# Side-chain substitutions in a minibinder against a hemerythrin-like protein

The target was a hemerythrin-like domain-containing protein from Euzebyales.

Target sequence: MPSISSELDLHRVRLIALPLAVMARAREQHEGLMREFALIVNPHPNTDHDVPRRLLDVATALRERLAAFTAEPNALIERAIQRGDRSIDTEMRLPAEAREAALSLAALLEEADDYCRQGDLLTLATPPELVTFRRWYLGQIVEQLEGAAPVAWPTWCDAADSEPPAPS

Starting minibinder: DDDDDDDERKKRKKKIEKLMEELLEYLEFLEKIVDAIDDDDDDDDDDEEKEKEKILKAIVLILQIFPLMYIIYRLLKAYFRLDDDD

The two are predicted to dock like this:
Amino acid sequence: MPSISSELDLHRVRLIALPLAVMARAREQHEGLMREFALIVNPHPNTDHDVPRRLLDVATALRERLAAFTAEPNALIERAIQRGDRSIDTEMRLPAEAREAALSLAALLEEADDYCRQGDLLTLATPPELVTFRRWYLGQIVEQLEGAAPVAWPTWCDAADSEPPAPS
Amino acid sequence: DDDDDDDERKKRKKKIEKLMEELLEYLEFLEKIVDAIDDDDDDDDDDEEKEKEKILKAIVLILQIFPLMYIIYRLLKAYFRLDDDD
Repeated sequence: MPSISSELDLHRVRLIALPLAVMARAREQHEGLMREFALIVNPHPNTDHDVPRRLLDVATALRERLAAFTAEPNALIERAIQRGDRSIDTEMRLPAEAREAALSLAALLEEADDYCRQGDLLTLATPPELVTFRRWYLGQIVEQLEGAAPVAWPTWCDAADSEPPAPS
Repeated sequence: DDDDDDDERKKRKKKIEKLMEELLEYLEFLEKIVDAIDDDDDDDDDDEEKEKEKILKAIVLILQIFPLMYIIYRLLKAYFRLDDDD
């Protein structure tokens, strides 16, 4: 029996011209980040704060679960960069519920970055290029699940840069 | 007053904790998406196109994970920086 019912629940979302240089920078941030997690845990091994501990534990477990899963994709990305490729096309199949999840994640990430920009202890905000990148791919999930055609990364970036400011 | 500074610091830590709770909820949803992607995998790699498809699915998963891990780290670092000032 084929899994036809699961295919009927999934929608195609295409990410066209995924920027390899941006992904490489995101990967470098991620690898440096993993080393920094140990610095956070060691000074606070017995934190009284339930939520930060739970989040750190889940993040660590997720990283470890995915490490072997990502070795081949990372090697493919590195080889493409060495060949001089600037981008790749990829796709995912997502249930309709992913639209609201992507909207919620996008709002959460924007709120977290805005909070990180407040005050001097919050120079930890996401670098602007990585903010632009996540806005693109989360927006592609939302818009394509709403029926819009895919917008390639360079086209999206040109449109975002050309958008006029709000009326004076 | 010293109490006003402590109250403001507590408000900042509470705000960060609220964002962390929302991240935890999203991570539970993400695990369901990962399970759905794994269910789509065949049991072996008979040809090059299926292996390429698996790699492309993993790239999509990386795209979702990297910004999450970055924000999680930033919030944890900000939270514990406030905690150290106590």

All structures and binding effects were predicted by computer, not measured.

## Round 1: glutamate 17 to valine, phenylalanine 29 to glycine

In the binder's first helix, Glu17 grazed target His49 and Val51, while Phe29 rested against target Ala101. Predicted binding was essentially unchanged, so the starting design remained the template. Val17 still brushed His49 and Gly29 made no stable contact, suggesting that the original side chains contributed little.

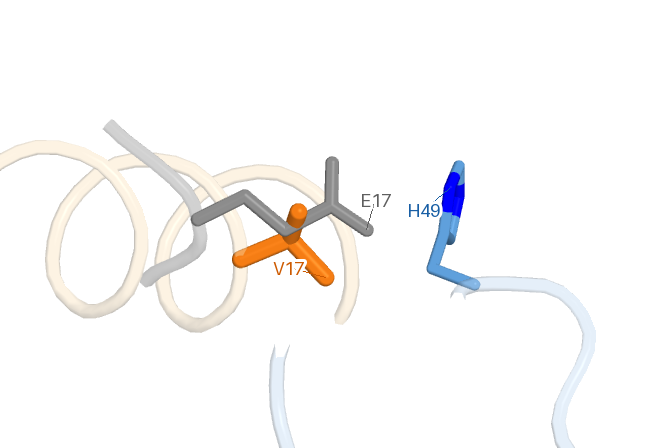
Glutamate 17 to valine beside target His49, with the old side chain gray, the new one orange and target residues blue. In every panel, a dashed line is a polar contact in that particular model; only those that persist from model to model count as bonds in the text.

## Round 2: leucine 63 to tryptophan, leucine 82 to isoleucine

In the binder's second helix, Leu63 lay among target Leu18, Met23, Phe133 and Tyr137, whereas Leu82 had no lasting contact. The score hardly moved, and neither substitution was kept. Trp63 only skimmed Tyr137 and Ile82 stayed free. New packing by binder Leu27 and Leu30 may have offset the loss.

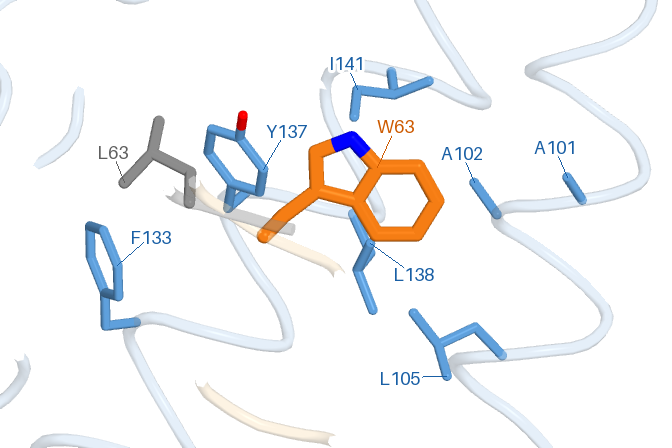
Leucine 63 to tryptophan, with target residues including Leu105, Phe133 and Tyr137.

## Round 3: glutamate 21 to tryptophan, tyrosine 73 to glutamate

Binder Glu21 touched target Val51. Binder Tyr73 packed against target Leu33, Glu36, Phe37 and Ile40 and hydrogen-bonded to Glu36. The variant was predicted to bind more weakly and was dropped. No reliable pose emerged. Replacing a ring with a carboxylate beside hydrophobic residues and another acid was plausibly costly, although Trp21 could also have contributed.

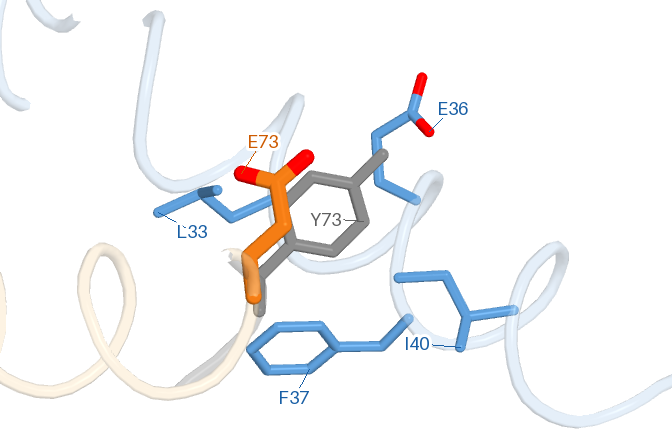
Tyrosine 73 to glutamate, with target Leu33, Glu36, Phe37 and Ile40.

## Round 4: glutamate 22 to serine, arginine 81 to glutamate

Binder Glu22 leaned on target Leu108, near the like-charged Glu111, and binder Arg81 just reached target Leu121. Predicted binding stayed level, leaving the template unaltered. Ser22 retained the Leu108 contact and Glu81 remained marginal. Removing the apparent repulsion brought no net benefit in this pairing.

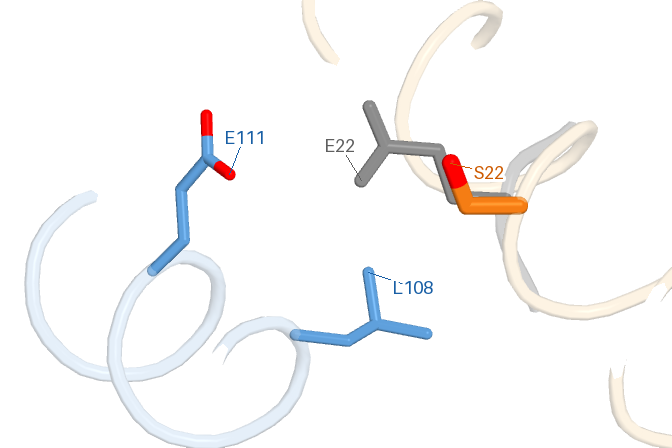
Glutamate 22 to serine, with target Leu108 and Glu111.

## Round 5: phenylalanine 80 to alanine, aspartate 84 to alanine

Near the binder's C-terminus, Phe80 sat against target Ile40, His44 and Thr47, and Asp84 grazed the same histidine. Expected to be a weaker binder, this design was set aside. Its placement was too uncertain to assign contacts. Loss of the ring seemed the likelier cause, since a methyl group covers far less surface.

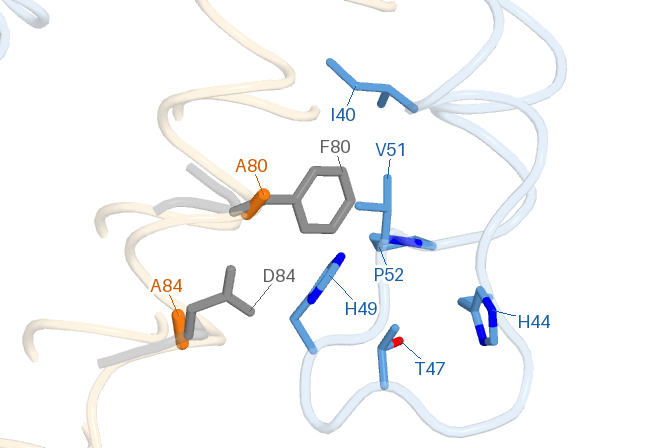
Phenylalanine 80 and aspartate 84 to alanine, with target residues including Ile40, His44 and Thr47.

## Round 6: isoleucine 62 to valine, isoleucine 72 to leucine

Binder Ile62 contacted target Thr70 and Pro73, while binder Ile72 fitted against target Phe37, Leu55 and Ala59. The pair was inferior by the score and was discarded. The complex could not be modelled with confidence. Both substitutions preserved hydrophobicity, so length or branching probably mattered at one site or both.

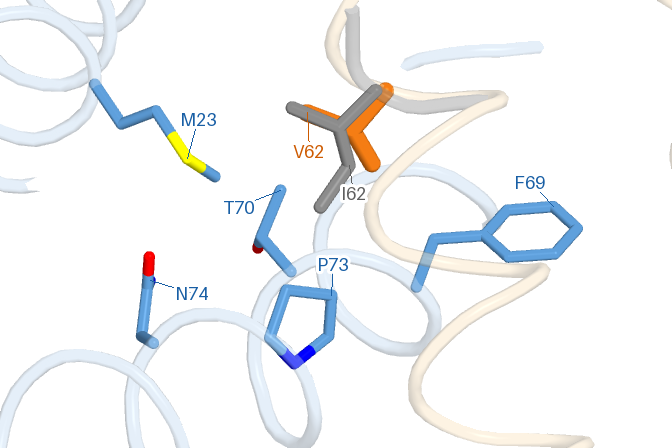
Isoleucine 62 to valine, with target residues including Thr70 and Pro73.

## Round 7: glutamate 17 to phenylalanine, tyrosine 79 to methionine

Binder Glu17 lay at the fringe of target His49 and Val51. Binder Tyr79 hydrogen-bonded to that histidine and packed against it and target Pro52. Predicted binding was reduced, and the template stood. Without a dependable pose, crowding by Phe17 could not be distinguished from loss of the ring at position 79.

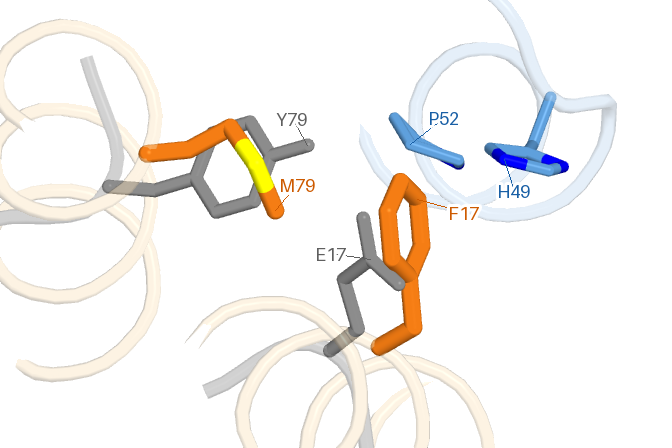
Glutamate 17 to phenylalanine and tyrosine 79 to methionine, with target His49 and Pro52.

## Round 8: phenylalanine 66 to glutamate, arginine 74 to glutamine

Binder Phe66 covered target Ala26, Arg27 and His30. Binder Arg74 packed against target Cys116 and Leu124, hydrogen-bonding to the latter's backbone. The variant was predicted to bind about as tightly and was not adopted. Both new side chains made only glancing contacts, but a salt bridge from binder Glu28 to target Arg54 may have compensated.

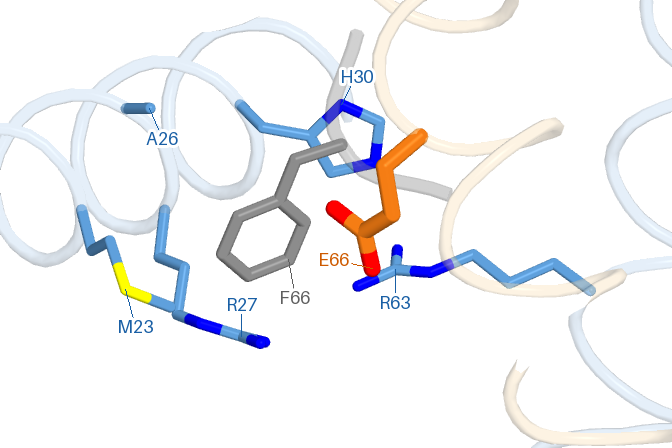
Phenylalanine 66 to glutamate, with target residues including Ala26, Arg27 and His30.

## Round 9: aspartate 38 to glutamate, lysine 57 to alanine

Binder Asp38, in the first helix, scarcely reached target Arg65 and Phe69. Binder Lys57, in the second, had no steady partner. Predicted binding improved, and this design became the template. Glu38 formed a salt bridge with Arg65, presumably helped by its extra methylene. Ala57 packed against target Met92 and made a backbone-to-backbone hydrogen bond with target Glu91, perhaps because a small residue could approach that strand. Either substitution could have supplied the gain.

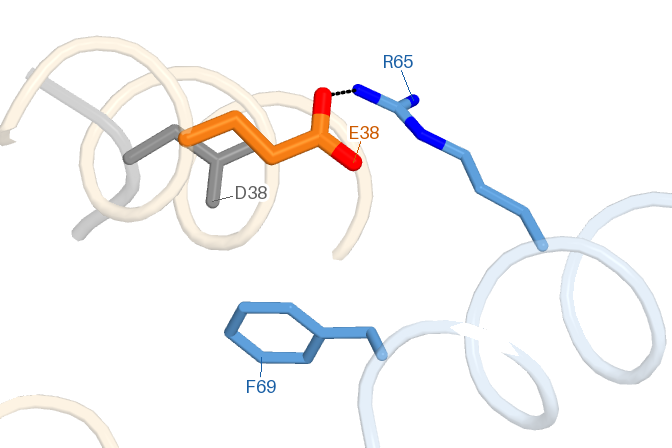
Aspartate 38 to glutamate, with target Arg65 and Phe69.

## Round 10: methionine 20 to leucine, phenylalanine 80 to tyrosine

Binder Met20 spanned target Val51, Pro52 and Leu55, and binder Phe80 now met target Ile40, His44 and Pro52. The variant was predicted to bind far more weakly and was abandoned. Leu20 retained only Leu55, and Tyr80 only Ile40. Leucine's shorter reach and tyrosine's added hydroxyl may each have disturbed packing around Pro52.

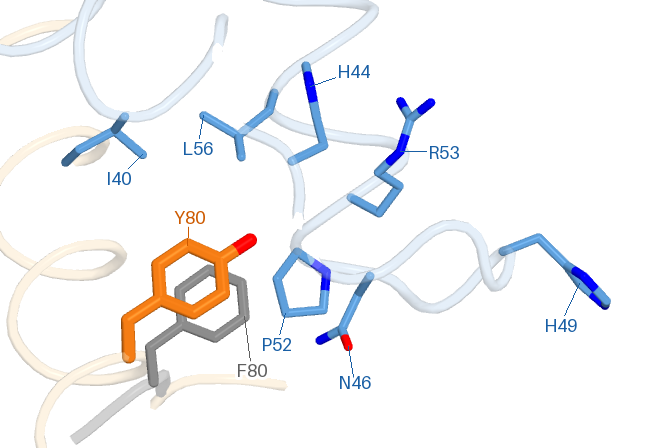
Phenylalanine 80 to tyrosine, with target residues including Ile40, His44 and Pro52.

## Round 11: alanine 57 to glycine, lysine 77 to glutamine

Binder Ala57 adjoined target Glu91 and Met92, while binder Lys77 rested on target Leu124. Predicted binding fell, so both original residues stayed. Gly57 preserved the backbone hydrogen bond but lost the Met92 packing, and Gln77 moved to target Ile40. The missing methyl group and glycine's flexibility offered an explanation, though Gln77 might have shared responsibility.

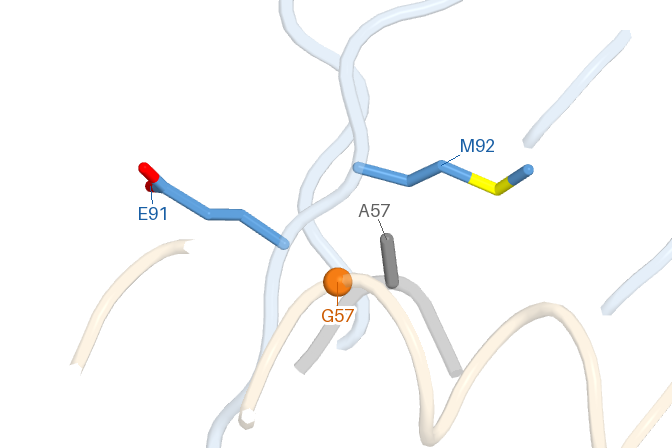
Alanine 57 to glycine, with target Glu91 and Met92.

## Round 12: alanine 36 to glutamine, proline 67 to methionine, arginine 74 to glutamine

Binder Ala36 had no stable contact, and binder Pro67 touched target Leu109. Binder Arg74 now had a salt bridge to target Asp113 alongside its Cys116 and Leu124 contacts. The design was expected to be a stronger binder, and all three substitutions entered the template. Met67 packed against target Phe133 and Arg134, while Gln36 brushed target Leu10 and Gln74 kept only light contacts. Methionine's longer hydrophobic side chain and better helix compatibility made it a plausible, though unproven, source of the gain.

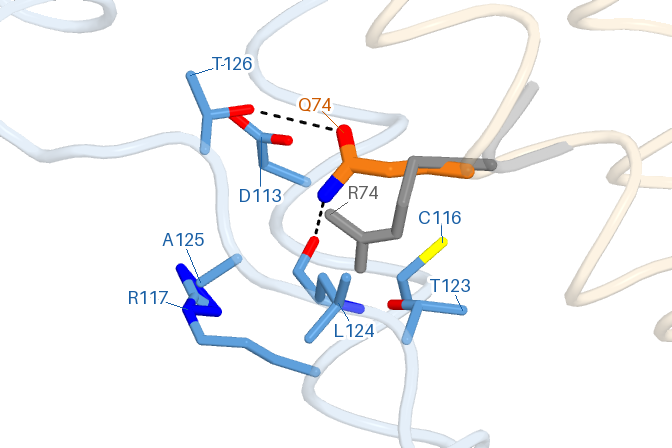
Arginine 74 to glutamine, with target residues including Asp113, Cys116 and Leu124.

## Round 13: lysine 11 to isoleucine, leucine 19 to phenylalanine

Early in the binder's first helix, Lys11 lacked a steady partner and Leu19 met target Leu108, Glu111 and Ala112. The score registered little difference, and the template was retained. Phe19 added target Tyr115 to those contacts, and Ile11 grazed it too. This surface apparently accommodated extra bulk without rewarding it.

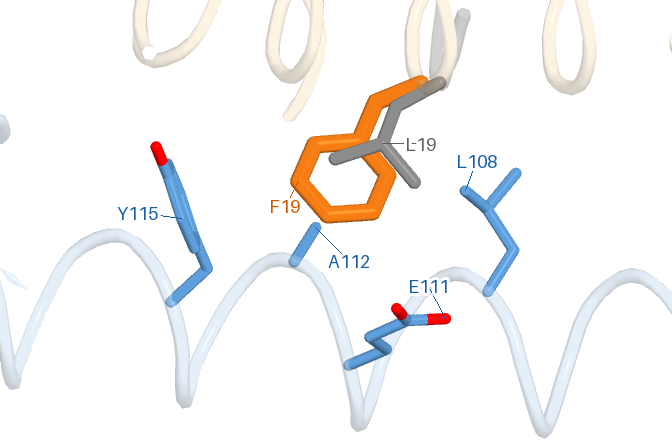
Leucine 19 to phenylalanine, with target Leu108, Glu111, Ala112 and Tyr115.

## Round 14: leucine 23 to phenylalanine, glutamate 53 to aspartate, isoleucine 59 to phenylalanine

Binder Leu23 bridged target Leu55 and Leu108. Binder Glu53 formed a salt bridge with target Arg93 near target Glu91, and binder Ile59 touched target Met23, Pro73 and Ile77. The combination was inferior by the score and went no further. Phe23 exchanged Leu55 for target Leu105, Leu109 and Ala112, while Phe59 kept the isoleucine's partners. The shorter Asp53 lost the salt bridge yet stayed near Glu91, a probably unfavorable trade.

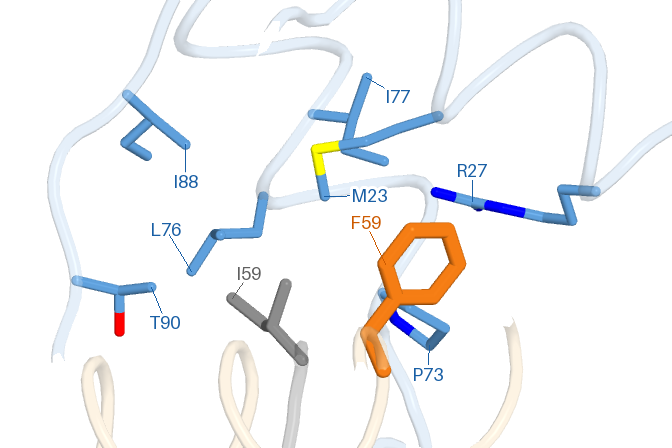
Isoleucine 59 to phenylalanine, with target residues including Met23, Pro73 and Ile77.

## Round 15: isoleucine 65 to histidine, tyrosine 79 to histidine

Binder Ile65 lay against target Leu62 and Arg63, and binder Tyr79 still engaged target His49 and Pro52. Predicted binding was comparable, and neither histidine was carried forward. His65 met target Ala59, Arg63 and Leu66, while His79 retained only Pro52. The hydrogen bond to His49 therefore appeared dispensable, at least with a ring still present.

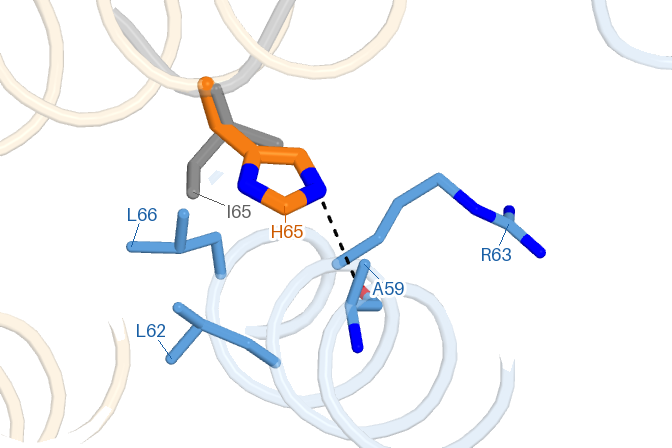
Isoleucine 65 to histidine, with target Ala59, Leu62, Arg63 and Leu66.

## Round 16: lysine 13 to alanine, leucine 63 to proline

Binder Lys13 skimmed target His49, and binder Leu63 packed against target Leu18, Met23 and Phe133. This variant was predicted to bind more tightly and became the template. Ala13 made no steady contact, while Pro63 nestled against target Met23, Phe133 and Tyr137. Proline often disrupts helices, but its compact ring may have suited this hydrophobic patch. Its effect was not separated from that of Ala13.

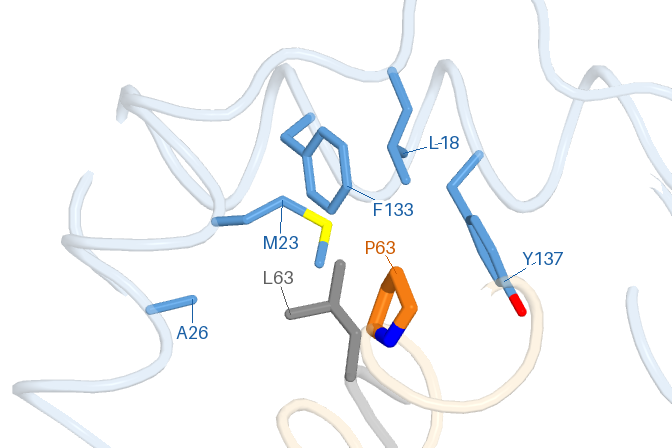
Leucine 63 to proline, with target Leu18, Met23, Ala26, Phe133 and Tyr137.

## Round 17: leucine 23 to phenylalanine, glutamate 53 to aspartate, isoleucine 59 to phenylalanine

In the current template, binder Leu23 still met target Leu55 and Leu108, binder Glu53 paired with target Arg93, and binder Ile59 touched target Pro73 and Thr90. Predicted binding was greatly reduced, and the substitutions were rejected. Phe23 again lost Leu55, and neither Asp53 nor Phe59 held a stable contact. The penalty exceeded that of round 14, perhaps because the proline-containing template accommodated the added bulk less readily.

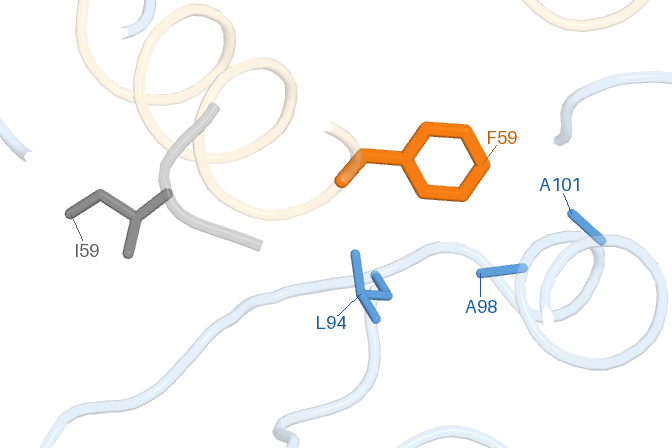
Isoleucine 59 to phenylalanine, with the old binder overlaid on the new pose and target Leu94, Ala98 and Ala101 drawn.

## The resulting design

The round 16 template was the best overall, predicted to bind far more tightly than the starting design, with a confidently modelled interface. It carried Ala13, Gln36, Glu38, Ala57, Pro63, Met67 and Gln74.

Final sequence: DDDDDDDERKKRAKKIEKLMEELLEYLEFLEKIVDQIEDDDDDDDDDEEKEKEKILAAIVLIPQIFMLMYIIYQLLKAYFRLDDDD

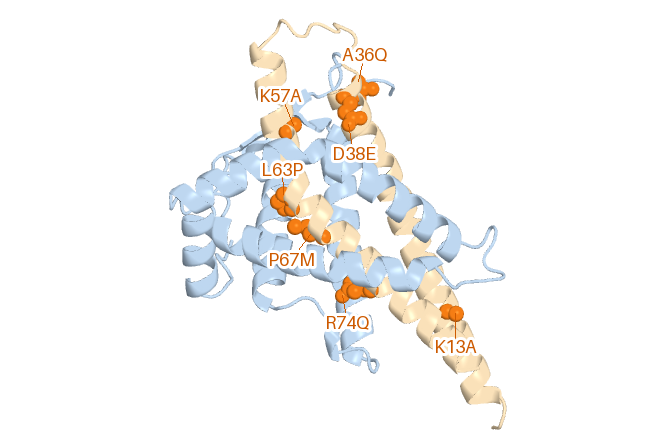
The final complex, with the target pale blue, the binder pale orange and side chains that differ from the start as orange spheres.

## What the predictions favored

The predictions favored closely fitted hydrophobic packing from both binder helices, although grouped substitutions left individual contributions uncertain. Binder Met20, Leu23 and Ile72 converged on target Leu55, and binder Ile59 and Ile62 on target Pro73. Binder Tyr73 supplied a ring against target Phe37 and a hydrogen bond to target Glu36, while binder Phe80 covered target Ile40 and His44. The target's Phe133 and Tyr137 were well served by a compact proline at binder position 63 and a flexible methionine at 67, and target Met92 by a small alanine at 57.

Among polar contacts, the favored design used glutamates at binder positions 38 and 53, long enough to reach target Arg65 and Arg93. Binder Gln74 ultimately hydrogen-bonded to target Asp113 and the Leu124 backbone, so a positive charge there appeared unnecessary.

Substitutions to avoid, judging by the combinations predicted to bind more weakly, included an acid at binder position 73, alanine or tyrosine at 80, glycine at 57, aspartate at 53 and phenylalanine at 23 or 59. Even conservative exchanges at 20, 62 and 72 accompanied predicted losses, suggesting that shape mattered as well as hydrophobicity.